# Designing a minibinder for an acidic face of a lipocalin-like protein

The surface that the binder covers is a stretch of strands rich in aspartate and glutamate, bordered by loops and a short helical segment. It belongs to a lipocalin-like domain-containing protein from Cyclobacteriaceae, and the sequence used may be one domain of that protein.

Target sequence: MKRPTLIYLLGMFLSSCALLEDNNSQVSTEVRNSSELTEILTSATGLSIITFIEDGRDKTSQFSGYIFSFNTDGSVRASLNGIDISGTYRVFRDDGRLELEMDFPLNSPLYELDDDWYFESKTSDTLSFEDSGDRLVFQF

The binder has 87 residues and meets this surface with two helices.

Starting design: QELSDEEIAEEFIRRLEESERLWRKFFRKAHKEAVRRGLKAAGGDEELKRRVLKALEKMKAQLNAERETRRRILRVFREIFRRLIAQ

Modelled complex:
């Protein structure tokens, strides 16, 4: 029996902050399912990060110059000055929310992006995600 | 406002799911900090860096496996409640 699983379940009950707030469960009317979000990501010729906010701090400059390409095989590549960093991604729906999960090498500067990102909205030139107050916005 | 048994069960599951996401976010952030500090502490020592990265990858794999277990347990709870309400 793995001890951490029981501790996590107990911790979840004891540490519930008990707010009845719905996390933003709304899905943009422009993007309804994981296939549509995947098509948006993979059709883009390159994406730039124009907003990255973590714990209320704007860290966008850490990603300056990186161009992200999402491939249909589940890989994502970020390029800066001819140097590529490769990772993987998944798009899926969990509990009524669209999520983008990214996984970058631990020894890369892109590991800060390694998380589950809840889809928030799409405009003609941006694709926005959030996770518990953190923000990630791509520009086409 | 009085809630039906079905509404109470759905609210309970919703709160468990929210709690799981909050703990996932907490552990993910803690792991990111451990990576940052471990690489900084290793500096230019390539052998230490390799050992730190190996340990952090193992920890990441454990956290991911534990998350999948928690999510599976929640799906089982939801199915059990669904069956009980249908009676």
């Amino acid at each position: 029996m793995k001890r951490p699983t029981l501790i996590y379940l107990l911790g979840m009950f004891l540490s519930s902050c008990a707010l009845l707030e719905d996390n933003n469960s709304q899905v943009s009317t422009e993007v309804r399912n994981s296939s549509e979000l995947t098509e948006i990501l993979t059709s883009a010729t390159g994406l730039s990060i124009i907003t990255f906010i973590e714990d209320g701090r704007d860290k966008t400059s850490q990603f300056s110059g990186y161009i992200f390409s999402f491939n249909t095989d589940g890989s994502v590549r970020a390029s800066l000055n001819g140097i590529d960093i490769s990772g993987t991604y998944r798009v899926f729906r969990d509990d009524g929310r669209l999520e983008l999960e990214m996984d970058f090498p631990l020894n890369s500067p892109l590991y800060e992006l390694d998380d589950d990102w809840y889809f928030e909205s799409k405009t003609s030139d941006t694709l926005s995600f959030e996770d518990s107050g953190d923000r990630l916005v791509f520009q086409f | 406002q009085e809630l039906s048994d079905e509404e109470i069960a759905e609210e309970f599951i919703r709160r468990l799911e929210e709690s799981e996401r909050l703990w996932r976010k907490f552990f993910r952030k803690a792991h990111k900090e451990a990576v940052r500090r471990g690489l900084k502490a290793a500096g230019g020592d390539e052998e230490l860096k390799r050992r730190v990265l190996k340990a952090l990858e193992k920890m990441k794999a454990q956290l991911n496996a534990e998350r999948e277990t928690r999510r599976r347990i929640l799906r089982v709870f939801r199915e059990i409640f669904r069956r009980l309400i249908a009676q």

All structures and outcomes here are computational predictions, and none comes from an assay. Each mutant is made from the running best and compared with it, and its edits carry forward only if it takes that place.

## The acidic strands and neighbouring loops

What does K29R do on the binder's first helix? It is predicted to be tolerated, with no real gain, so the starting design remains the running best. Binder Lys29 forms salt bridges with target Asp55 and Asp134, whereas arginine, in a shifted pose, reaches only Asp55. Keeping the positive charge may be enough here.

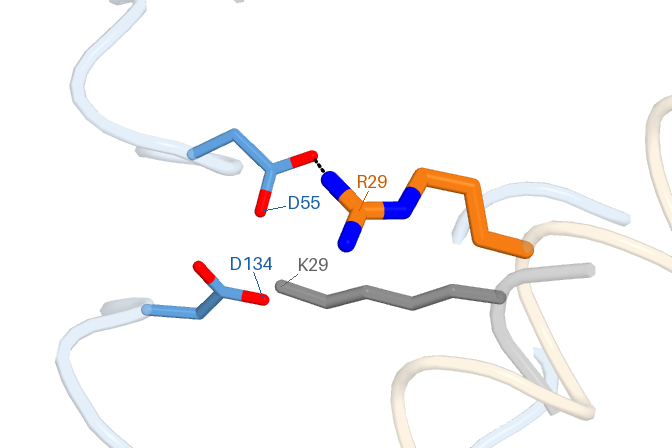
K29R beside target Asp55 and Asp134, with the old side chain gray, the new one orange and target residues blue. The close-ups each come from a single predicted structure, whose polar contacts are dashed; the text counts only contacts that most of the models share.

How does K32N/K60I/L63I fare? It is far inferior by the score. Binder Lys32 normally rests against target Tyr111 and Glu112, hydrogen-bonds to the target backbone and pairs with Asp115. Binder Lys60 pairs with target Asp103 and Asp114, while binder Leu63 has no lasting contact. The mutant cannot be placed reliably on the target. Removing positive charges from an acidic site is a plausible cause, though the edits cannot be separated.

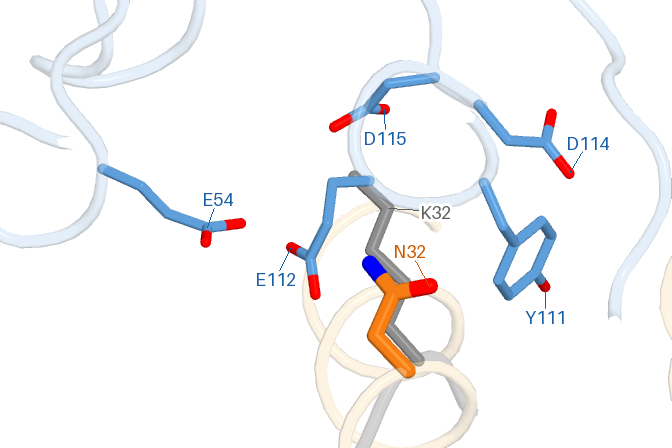
K32N laid onto the earlier design's pose, near target Tyr111, Glu112, Asp114 and Asp115.

What follows from N64K on the second helix? The mutant is about level by the score and is not kept. Binder Asn64 makes no steady contact, and lysine adds salt bridges to target Glu101 and Asp103. However, the pose shifts, parting binder Lys29 from target Asp134 and binder Lys32 from target Asp115, which may cancel the gain.

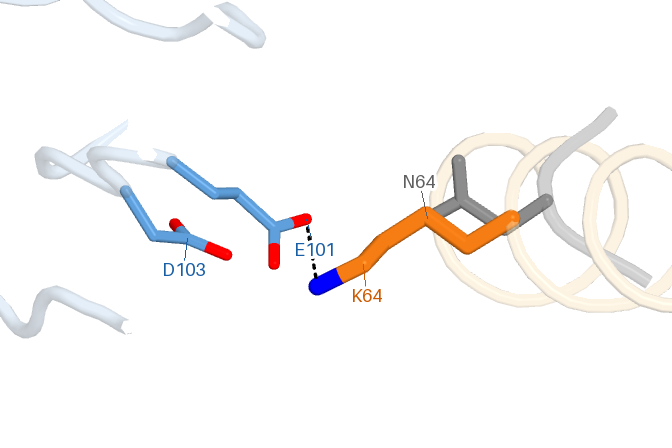
N64K with target Glu101 and Asp103.

And the combination K29R/L56Q/N64K? It is superior by the score and becomes the running best. Binder Arg29 now holds target Asp55 and Asp134, and binder Lys64 pairs with target Glu101 and Asp103. Binder Gln56 only grazes target Leu106, as leucine did. Elsewhere, binder Arg28 gains a hydrogen bond to the backbone of target Asp114, while binder Lys32 loses its salt bridge. Neither K29R nor N64K helps alone, so the benefit may come from their pairing, from L56Q or from all three.

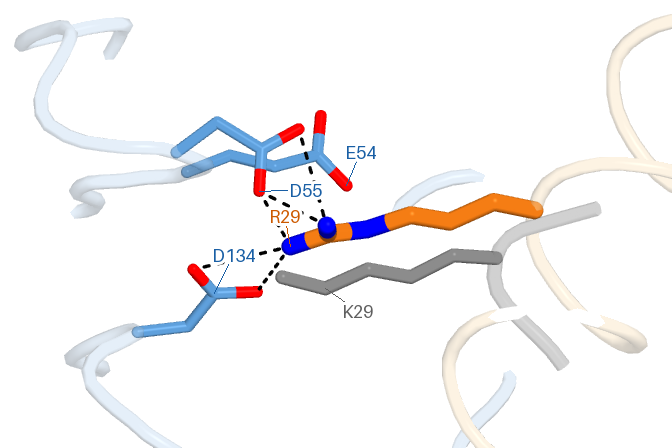
K29R with target Glu54, Asp55 and Asp134.

## The early turns of the first helix and accompanying sites

What happens with R21H/K60Y? It is predicted to be severely damaging. In the running best, binder Arg21 lies against target Tyr118, close to the like charge of target Arg97. Binder Lys60 touches target Tyr111 while pairing with Asp103 and Asp114. No dependable pose emerges for the mutant. Its rings probably cannot stand in for long, positively charged side chains, but either edit could be responsible.

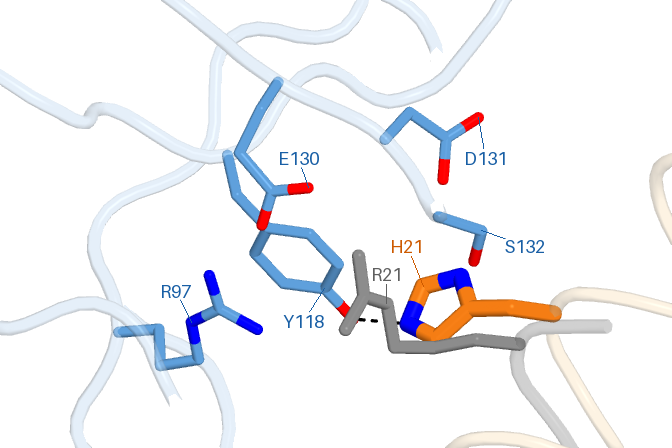
R21H among target Arg97, Tyr118, Glu130, Asp131 and Ser132.

Where does R24Q/F27I/I73L leave the design? It is predicted to be tolerated, and the running best stays as it is. Binder Gln24 gives up arginine's salt bridges to target Asp115 and Asp131, while binder positions 27 and 73 have no stable contact before or after. As the pose shifts, binder Arg67 picks up target Glu101 and binder Arg28 lets go of target Asp114. The salt bridges from position 24 appear dispensable.

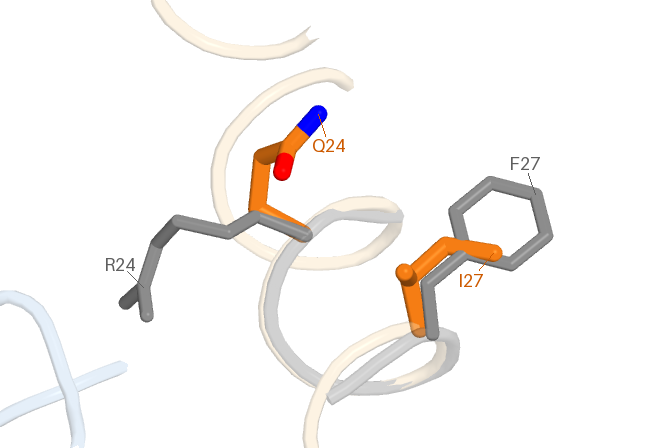
R24Q and F27I, with the old binder laid onto the new pose and no target residue near enough to draw.

How does R24H/K49R compare? It is predicted to be advantageous, and both edits carry forward. Binder His24 only brushes target Asp115 and Asp116, and binder position 49 stays out of contact with either side chain. Binder Arg21 gains a salt bridge to target Asp95, while binder Arg71 loses its link to target Asp116. A smaller residue at 24 may let its neighbours settle differently, but the contacts do not clearly explain the gain.

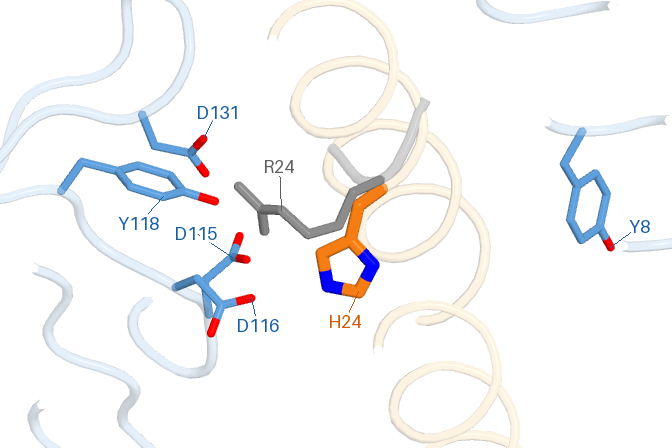
R24H near target Asp115, Asp116, Tyr118 and Asp131.

What is the effect of E17R/E20F/W23D? The mutant is inferior by the score. Binder Arg17 turns a like-charge approach to target Asp95 into a salt bridge, but it also comes close to target Arg97, and binder Arg21 loses its own pairing with Asp95. Binder positions 20 and 23 lose contact with target Met12, and the tryptophan's hydrogen bond to target Ser15 disappears. In the shifted pose, these losses seem to outweigh the new charge pair.

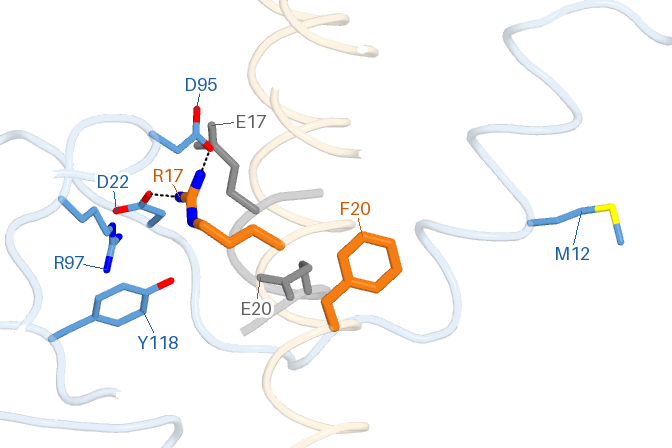
E17R and E20F with target Met12, Asp22, Asp95, Arg97 and Tyr118.

What about F27K alone? It is superior by the score and becomes the running best. Neither phenylalanine nor lysine makes steady contact from this position, so the effect is probably indirect. Binder Lys25 and Arg28 now press against target Asp131 and Asp115 respectively, and binder Arg71 pairs with target Asp95. Extra positive charge near an acidic surface may help, which would fit the lack of gain in the mutant carrying neutral isoleucine here.

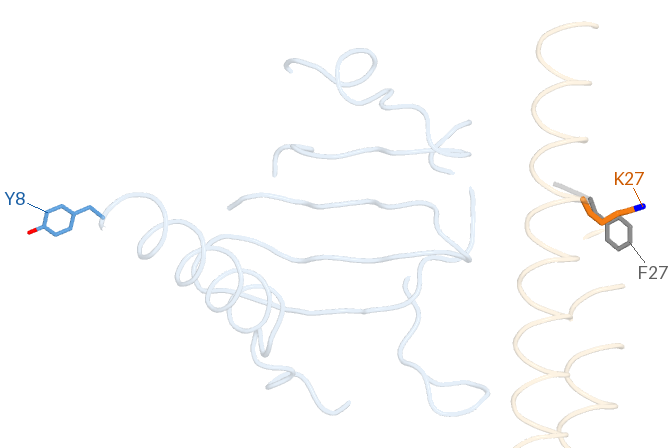
F27K with target Tyr8.

## The middle of the interface and its flanks

How does the design respond to L53I/K60E? The pair is predicted to be damaging. Binder Ile53 keeps leucine's contact with target Asn107. Binder Glu60 still touches target Tyr111, but puts a negative charge beside Asp103 and Asp114, where lysine made salt bridges. The pose shifts, and repulsion is the likeliest explanation, although K60E is not tested alone.

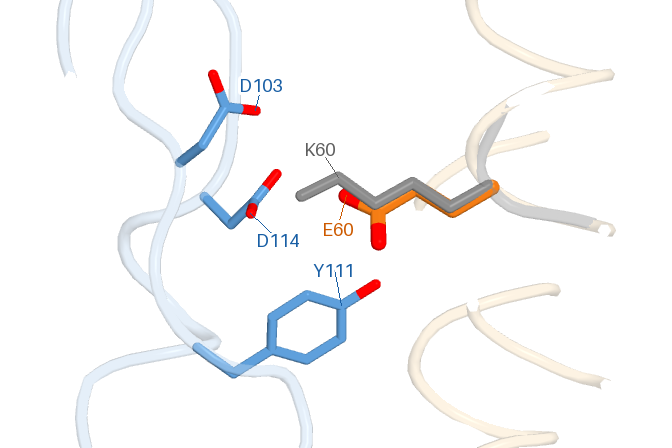
K60E near target Asp103, Tyr111 and Asp114, with the old binder laid onto the new pose.

What comes of K25F/R28S/L53F? It is inferior by the score. Binder Phe25 lies against target Asp131, Ser132 and Asp134, but cannot reproduce lysine's salt bridges to Asp55 and Asp134. Binder Ser28 hydrogen-bonds to target Asp115 and lacks arginine's links to Tyr111 and Asp114. Binder Phe53 adds contact with target Leu106, which apparently does not make up for the lost polar interactions.

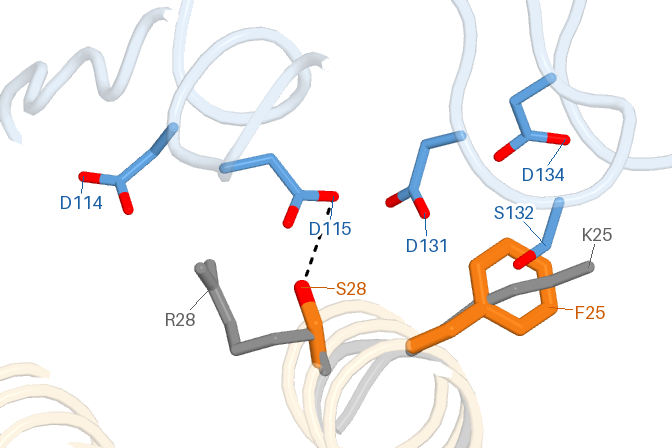
K25F and R28S near target Asp114, Asp115, Asp131, Ser132 and Asp134, with the old binder laid onto the new pose.

How does E17F/H24R turn out? It is far inferior by the score. Binder Phe17 touches target Asp95 without glutamate's like charge. Binder Arg24 replaces histidine's hydrogen bond to target Asp116 with a salt bridge and also bonds to target Tyr118. These local changes look favourable and do not explain the result. The cost may lie in the shifted pose, where binder Arg21 loses target Asp95 and binder Lys25 no longer nestles against target Asp131 and Asp134.

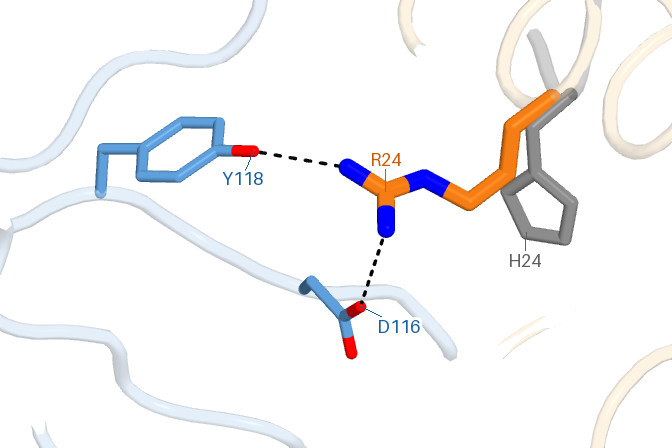
H24R beside target Asp116 and Tyr118, with the old binder laid onto the new pose.

What does K25H/K32V/R78E change? It is predicted to be strongly damaging. Binder His25 offers hydrogen bonds to target Asp131 and Asp134 but no salt bridges. Binder Val32 retains contact with target Tyr111 while losing lysine's bonds to Asp115 and the backbone of Glu112 and Asp114. Binder position 78 makes no steady contact either way. Every edit here reduces positive charge, which probably suits this surface poorly.

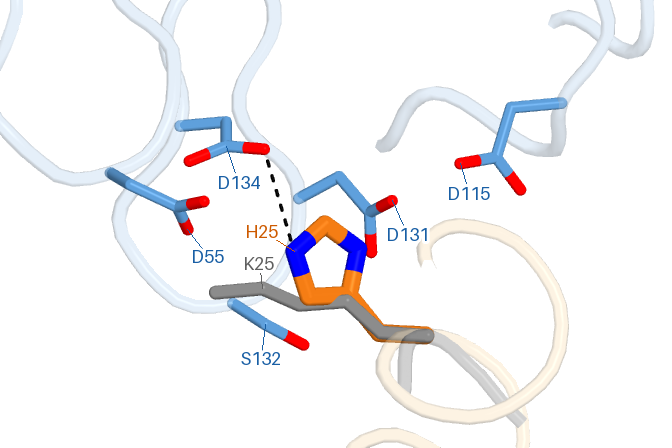
K25H near target Asp55, Asp131, Ser132 and Asp134, with the old binder laid onto the new pose.

## The loops at either end of the site

What if lysine replaces arginine, as in R28K/R71K? The mutant is inferior by the score. Binder Lys28 keeps the salt bridge to target Asp114 but loses the hydrogen bond to its backbone. Binder Lys71 holds target Asp94 and Glu99 but no longer reaches Asp95. The pose moves, and binder Lys25 loses packing as well. Since charge is unchanged, arginine's reach and broad hydrogen-bonding group may matter at one or both positions.

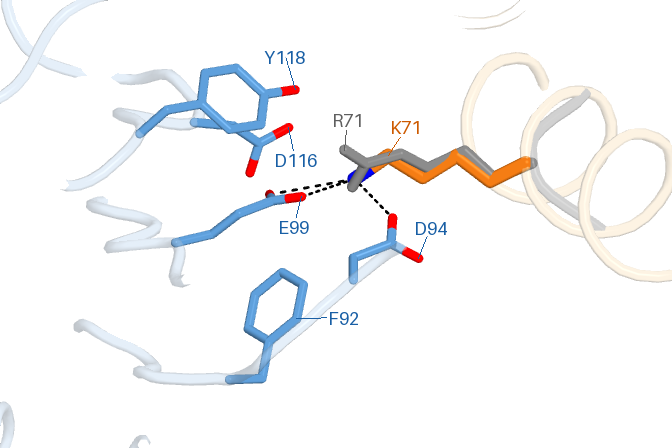
R71K near target Phe92, Asp94 and Glu99, with the old binder laid onto the new pose.

How does R21P/V35A/R75K perform? It is predicted to be highly damaging. Binder Pro21 still touches target Tyr118 but loses the salt bridge to Asp95. Binder Ala35 stays against target Leu106, and binder Lys75 preserves the pairing with target Asp94. Proline lacks the backbone hydrogen that a helix needs, so distortion of the first helix is a reasonable, unproven explanation for the shifted pose and the large drop.

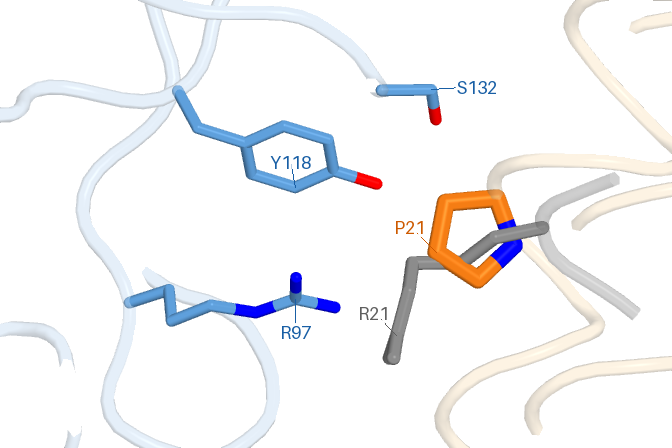
R21P near target Arg97, Tyr118 and Ser132, with the old binder laid onto the new pose.

What does L39K do, late in the first helix? It is inferior by the score. Binder Leu39 rests against target Asn107, whereas lysine hydrogen-bonds to the backbone of target Leu106. Farther away, binder Lys25 loses its salt bridge to target Asp55 and its packing against Asp131 and Asp134. This uncharged loop offers lysine no acidic partner and seems better served by leucine.

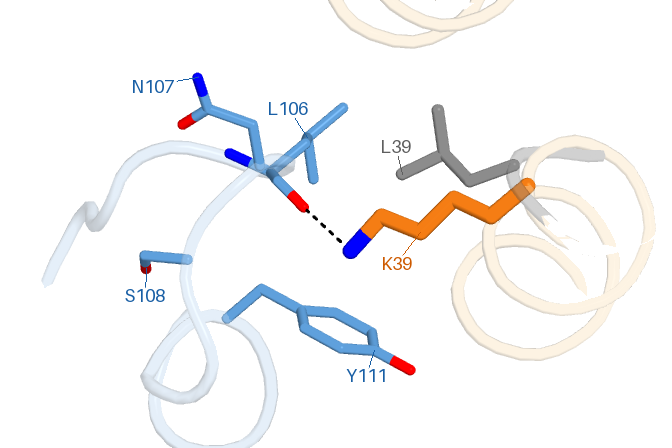
L39K with target Leu106, Asn107, Ser108 and Tyr111.

## The whole interface

The overall best design carries R24H/F27K/K29R/K49R/L56Q/N64K and is far superior to the starting design by the score, with a confidently predicted interface.

Final design: QELSDEEIAEEFIRRLEESERLWHKFKRRAHKEAVRRGLKAAGGDEELRRRVLKAQEKMKAQLKAERETRRRILRVFREIFRRLIAQ

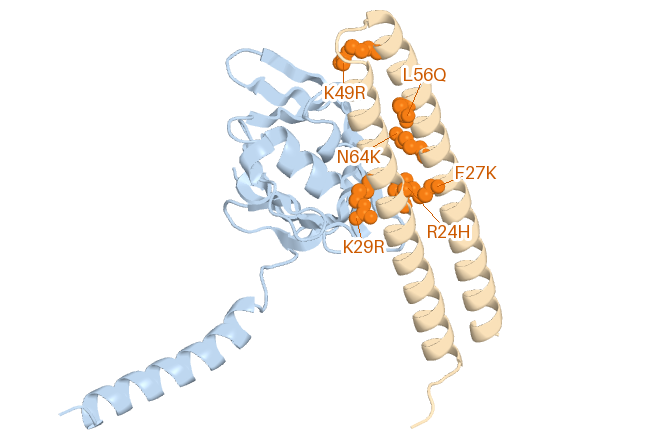
The final complex, with the target pale blue, the binder pale orange and side chains that differ from the start as orange spheres.

The predictions favor a binder that lays long, positive side chains across the target's acidic face. On the first helix, Lys25 serves target Asp55 and Asp134, Arg28 and Lys32 engage the target from Tyr111 to Asp115, and Arg21 spans target Asp95 and Tyr118. On the second, Lys60 meets target Asp103 and Asp114, and Arg71 meets target Asp94, Asp95 and Glu99. Mutants that replace these binder residues all fare worse, although each carries several edits.

Around this core, the predictions favor binder Lys27, along with Arg29, Lys64 and His24 in the combinations tried. At the target's Leu106 and Asn107 loop they favor nonpolar packing, particularly from binder Leu39. They argue against an acid at binder position 60, proline within the first helix, neutral replacements for the central lysines, and treating lysine and arginine as interchangeable. A new salt bridge is not enough by itself, and should be weighed against the contacts lost elsewhere on the interface.